Engineer: A tryptophan sits in a loop at this site, which also takes in a phenylalanine on a strand and a helix carrying two aspartates. The target is a HeH/LEM domain-containing protein, possibly just one domain of it, and the binder is a 90-residue minibinder.

Target sequence: MRTFKWSNEDETFQVDDSTGGGKDTCSDLLRNGAVEIKASKKESPTMSWKINDIREYLADNDVDYDRGDSKKELLARL

Starting binder: MRRITPEDYRELAEPVYGPYGPRSDRIMRRVADKAPDYPEGSPQRHAVRVALRLFAIARVSGNMSEEQREAARSKVLELGRAVQEAEAAQ

How do the two meet?

Analyst: The structures and binding effects here are all computed, and none is measured. The binder's second helix faces target D24, D28, R31 and N32. Its third helix runs past target W6 and F13, and the loop that follows reaches target M1, Q14 and V15.

Engineer: The first round is R49S, in the binder's third helix. What happens?

Analyst: It is predicted to bind more weakly than the start. R49 lies against target W6 and hydrogen-bonds to the backbone of N32, whereas the serine variant has no reliable pose. Serine is probably too short for either job.

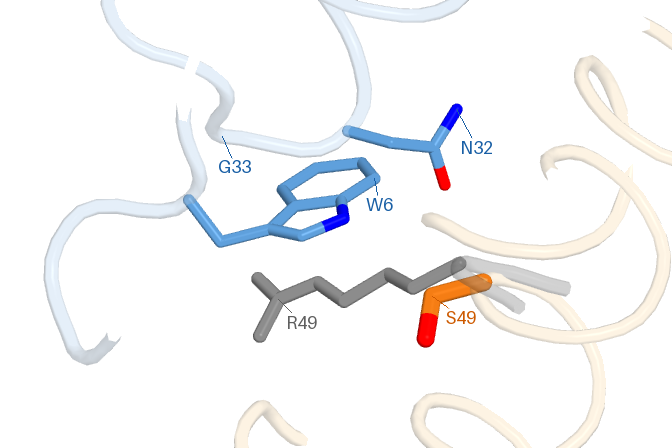
R49S beside target W6, N32 and G33, with the old side chain gray, the new one orange and the target's residues blue. These views use one predicted model apiece and draw its polar contacts as dashes; the text follows the consensus of the predictions, so the two can differ.

Engineer: And R29Q, in the second helix?

Analyst: The calculation disfavors it. R29 forms salt bridges with target D24 and D28, though it also sits near the like charge of R31. Glutamine gives up the attraction along with the repulsion, which may be a poor trade here, and no dependable pose emerges. The start remains the running best.

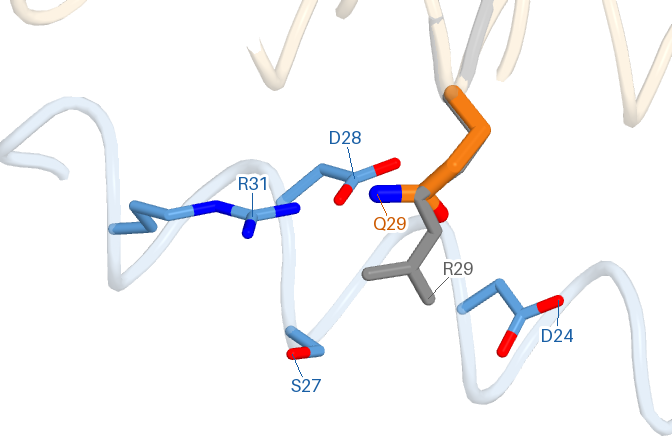
R29Q with target D24, S27, D28 and R31.

Engineer: What about V48F+L52D, both in the third helix?

Analyst: The predicted effect is negative. Binder V48 only grazes target N32, but L52 nestles among W6, D28, L29 and N32. Aspartate there would replace a hydrophobic side chain with a negative charge next to D28. That is a plausible cause, but the pose is uncertain and the bulky phenylalanine could also contribute.

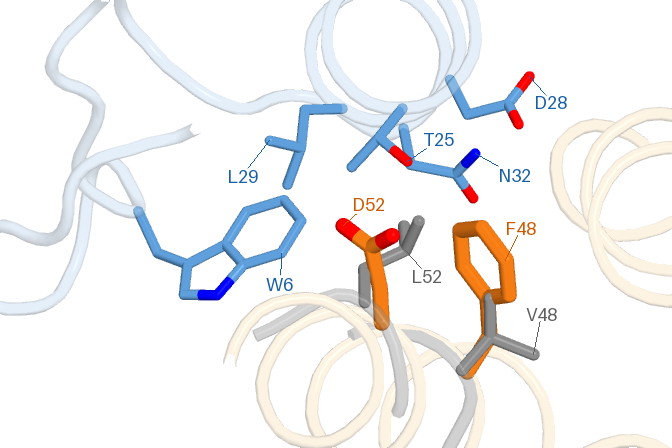
V48F+L52D with target W6, T25, D28, L29 and N32.

Engineer: How does R29H+R53Q fare, with a swap in each of those helices?

Analyst: It is predicted to bind more tightly and becomes the running best. H29 trades the arginine's salt bridges for a hydrogen bond to target D28, still packs there, and drops the repulsion from R31. Q53 gives up salt bridges to target E9 and E11, stays against F13 and gains a hydrogen bond to W6. Elsewhere, binder D33 no longer sits near the like charge of target D28, and binder R59 leaves G22. Well-placed neutral groups may suit this surface better than the two arginines, but neither swap can take the credit alone.

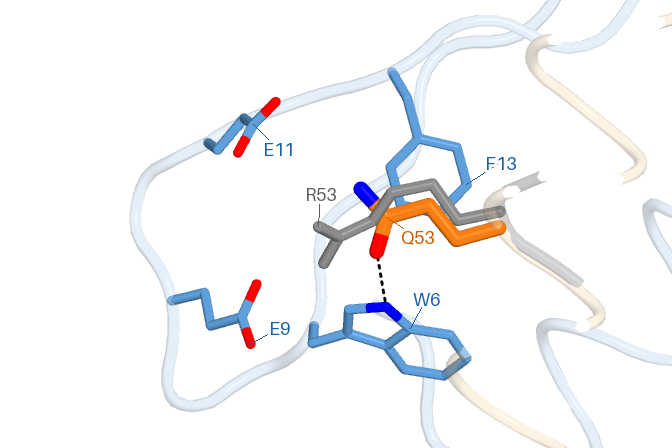
R53Q with target W6, E9, E11 and F13.

Engineer: What does R49S do on this new background?

Analyst: It is predicted to bind much more weakly. The running best still has R49 on target W6 and bonded to the N32 backbone, and with serine the binder has no trustworthy placement. The new pair evidently does not make up for that arginine.

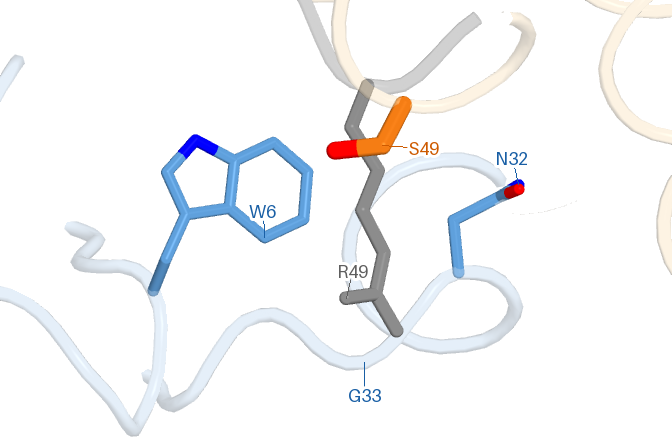
R49S with target W6, N32 and G33.

Engineer: Next comes A35G+A56P, in the second and third helices.

Analyst: That pair is predicted to be deleterious. Binder A35 just brushes target N32, and A56 rests on F13. The variant's pose is unresolved. Glycine makes a helix floppier and proline removes a backbone hydrogen bond, so either could unsettle the binding face.

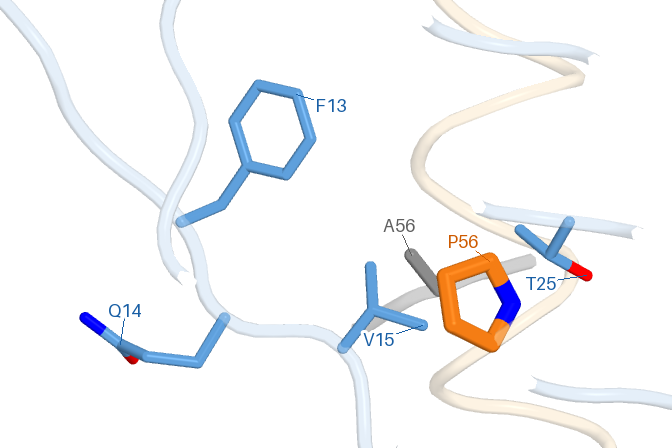
A56P with target F13, Q14, V15 and T25.

Engineer: And V60Q, in the loop after the third helix?

Analyst: It is predicted to be neutral, so valine stays. In the running best, V60 touches target V15. Glutamine instead lies against target M1 and Q14 and hydrogen-bonds to the Q14 backbone. A polar contact seems to replace a hydrophobic one at about equal value.

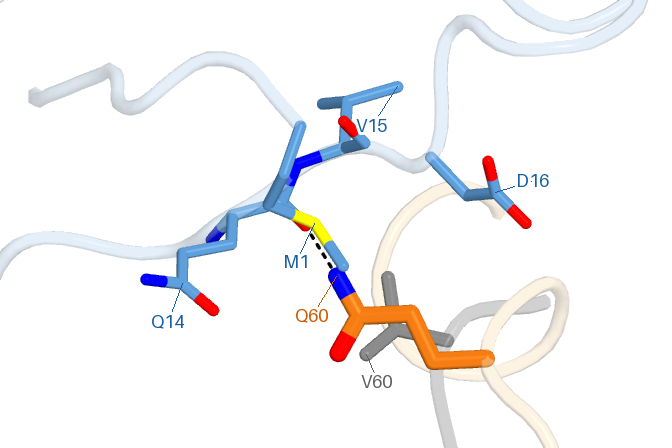
V60Q with target M1, Q14, V15 and D16.

Engineer: What comes of D25T+A35L, both in the second helix?

Analyst: The calculation strongly disfavors it. Binder D25 sits against target G21, while A35 is at the edge of contact with N32. Threonine's branching suits helices poorly, and leucine may need more room than alanine leaves. With no settled pose, the two effects cannot be separated.

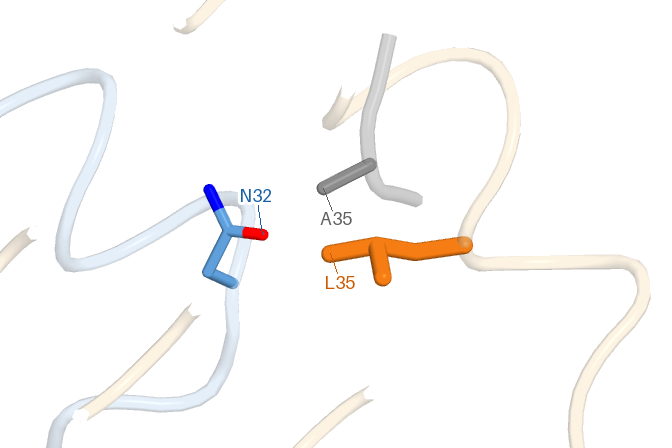
A35L with target N32.

Engineer: How about A56L by itself?

Analyst: The predicted effect is strongly negative. Alanine's methyl group packs against target F13, and the leucine variant finds no convincing pose. Leucine is both hydrophobic and comfortable in a helix, so size is the likely problem: the binder may lie too close to F13 to fit it.

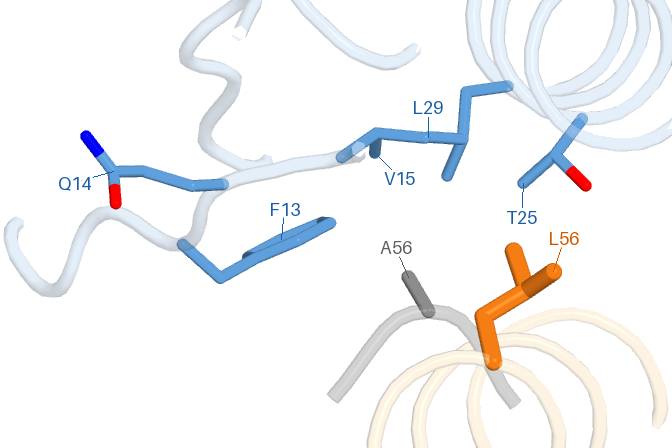
A56L with target F13, Q14, V15, T25 and L29.

Engineer: Now A32P+V60E, in the second helix and the loop after the third.

Analyst: Much weaker binding is predicted. Binder A32 packs against target D28 and makes a backbone hydrogen bond to N32, while V60 touches V15. Proline could distort the helix, and glutamate adds negative charge near target D16. Since glutamine is tolerated at 60, proline is a reasonable suspect, but the pose is unreliable and neither swap is isolated.

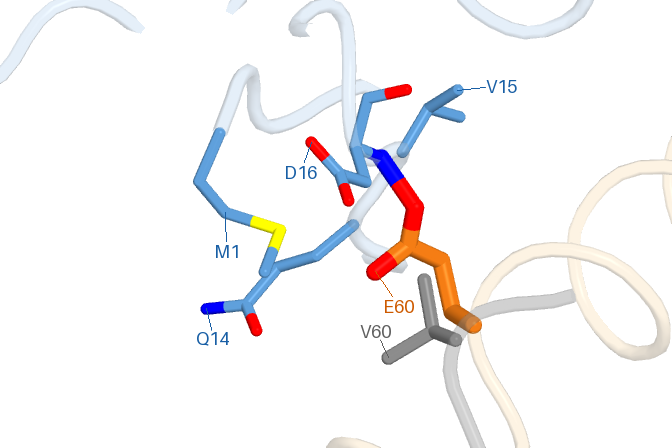
V60E with target M1, Q14, V15 and D16.

Engineer: What about S61P+E70R, in that same loop and the fourth helix?

Analyst: The pair is favored by the calculation and joins the running best. Neither position has a lasting contact with the target before or after, so the contacts do not explain it. Proline might stiffen the loop, and arginine might make the binder's overall charge a better match for an acidic site.

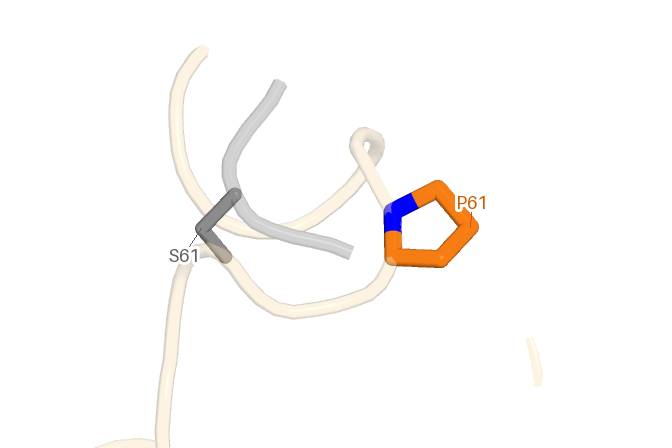
S61P, with no target residue close enough to be drawn.

Engineer: And I57V, in the third helix?

Analyst: It is predicted to bind more weakly and is set aside. I57 has no consistent target contact at this stage, while valine packs against F13, so an added contact need not mean a better design. Losing a methyl group may loosen the binder's own packing.

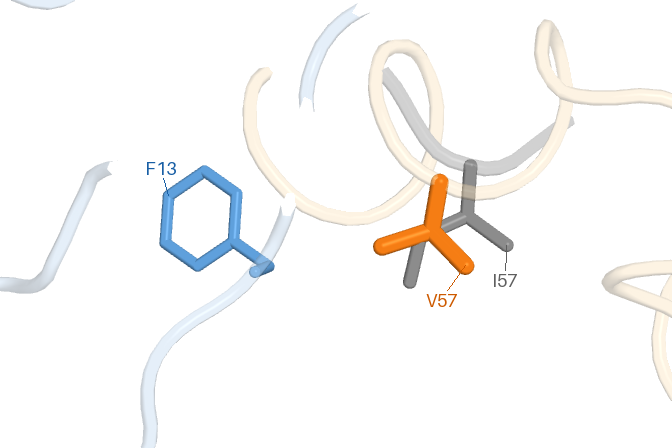
I57V with target F13.

Engineer: What does Q53N do?

Analyst: It is predicted to be strongly deleterious. Q53 hydrogen-bonds to target W6 and leans on F13, and the asparagine variant cannot be placed with confidence. The amide is the same but the side chain is one carbon shorter, which suggests that reach matters here.

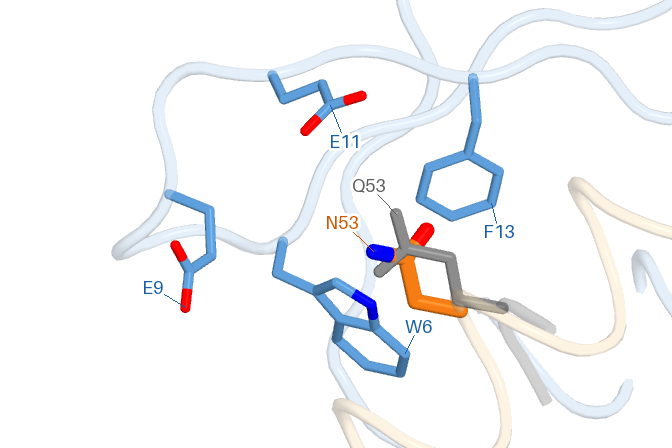
Q53N with target W6, E9, E11 and F13.

Engineer: How does H29D+A56E turn out?

Analyst: The calculation comes out heavily against it, with no dependable pose. Aspartate would put a negative charge where H29 packs against and bonds to target D28. Glutamate would put a larger, charged group where A56 meets F13. Either could account for the result.

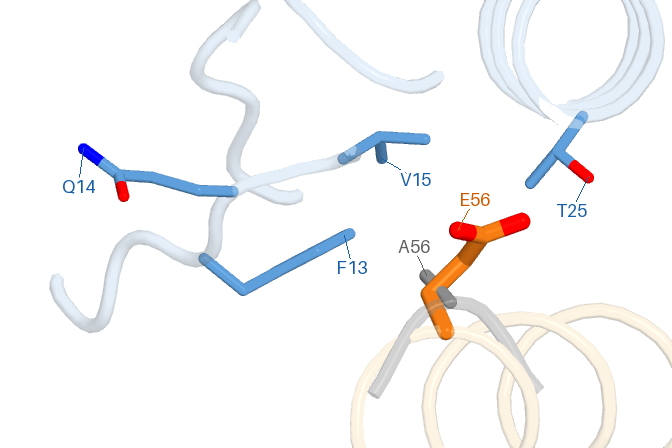
A56E with target F13, Q14, V15 and T25.

Engineer: And P15A, in the binder's first helix?

Analyst: The predicted effect is positive, and the swap is carried forward. Neither residue makes steady contact with the target, and binder A32 even loses its backbone hydrogen bond to target N32. Alanine may make the first helix more regular, but the interface offers no explanation.

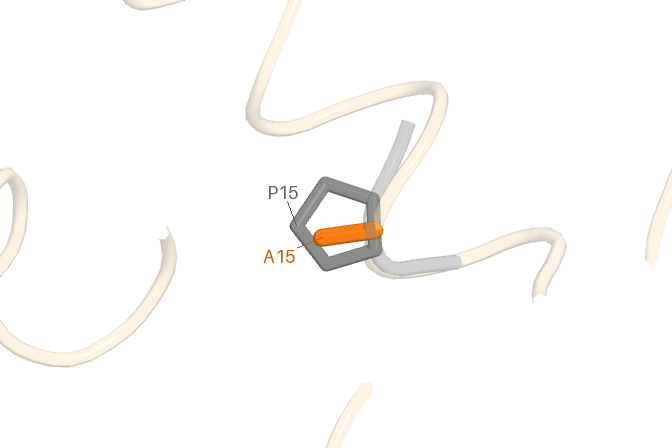
P15A, with no target residue close enough to be drawn.

Engineer: With that in place, what does R49S give?

Analyst: Again it is predicted to bind much more weakly. R49 now packs against both target W6 and N32 and keeps its bond to the N32 backbone. Serine leaves the pose undefined, as on the earlier backgrounds, which points to this arginine as an anchor.

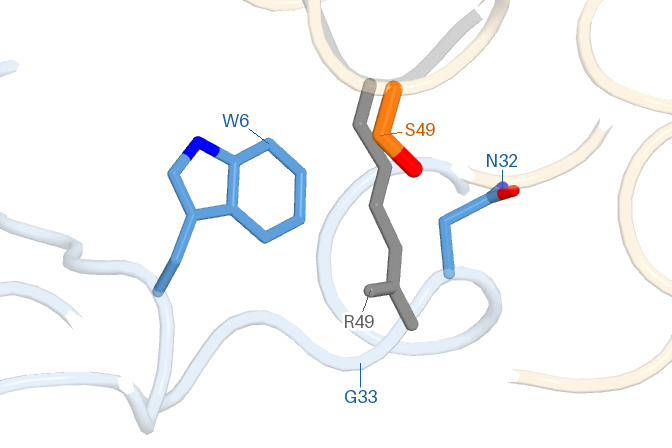
R49S with target W6, N32 and G33.

Engineer: What about M28I, in the second helix?

Analyst: It is disfavored by the calculation, so methionine stays. Both side chains only skim target D28. Binder A32 regains its backbone hydrogen bond to target N32, and binder P36 picks up packing there, so the contacts do not account for the loss. Branched isoleucine may fit the helix less well.

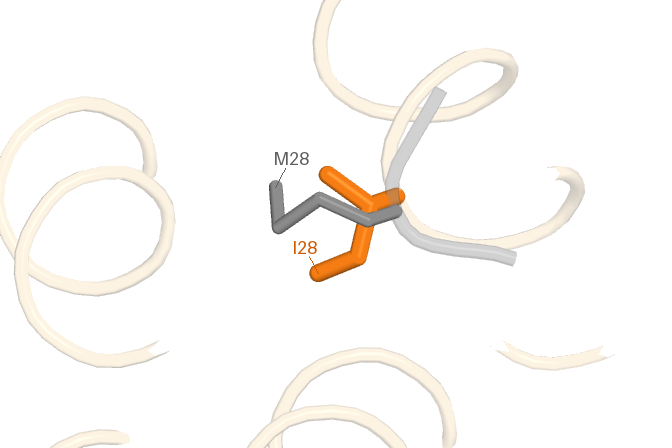
M28I, with no target residue close enough to be drawn.

Engineer: And M1G, at the binder's own N-terminus?

Analyst: That swap is predicted to be beneficial and enters the running best. Neither methionine nor glycine holds any contact with the target, so the reason is unclear.

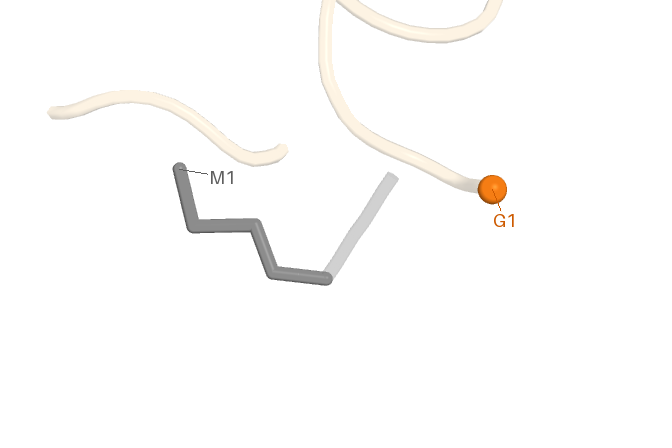
M1G, with no target residue close enough to be drawn.

Engineer: Which design comes out best overall?

Analyst: The one carrying M1G+P15A+R29H+R53Q+S61P+E70R. It is predicted to bind much more tightly than the start, and its interface is modelled with confidence.

Final binder: GRRITPEDYRELAEAVYGPYGPRSDRIMHRVADKAPDYPEGSPQRHAVRVALQLFAIARVPGNMSEEQRRAARSKVLELGRAVQEAEAAQ

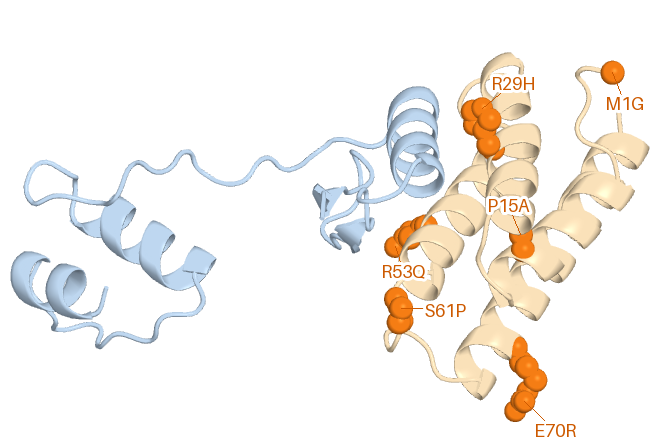
The whole final complex, with the target pale blue, the binder pale orange and the side chains that differ from the start as orange spheres.

Engineer: So what does this target want from a binder?

Analyst: Around target W6 and F13, the predictions favor side chains of the right length. Binder R49 spans W6 and N32, Q53 bonds to W6 and packs on both rings, and a small alanine at 56 sits against F13, joined in the final model by I57.

Along the target's helix, they favor hydrophobic L52 against D28, L29 and N32, and H29 bonded to D28, although histidine is only seen to help together with Q53. Binder D25, A32 and P36 add packing, and D33 pairs with target R31. At the edge, binder R59 bonds to target T19 and the D16 backbone, and position 60 accepts valine or glutamine.

The predictions argue against shortening 49, 53 or 57, enlarging 56, or using isoleucine at 28 or, on the starting background, glutamine at 29. Less certainly, since the evidence comes from paired swaps, they discourage acids at 29, 52 and 56 and new prolines in the contacting helices. They also favor several swaps that never touch the target, so the rest of the binder deserves attention too.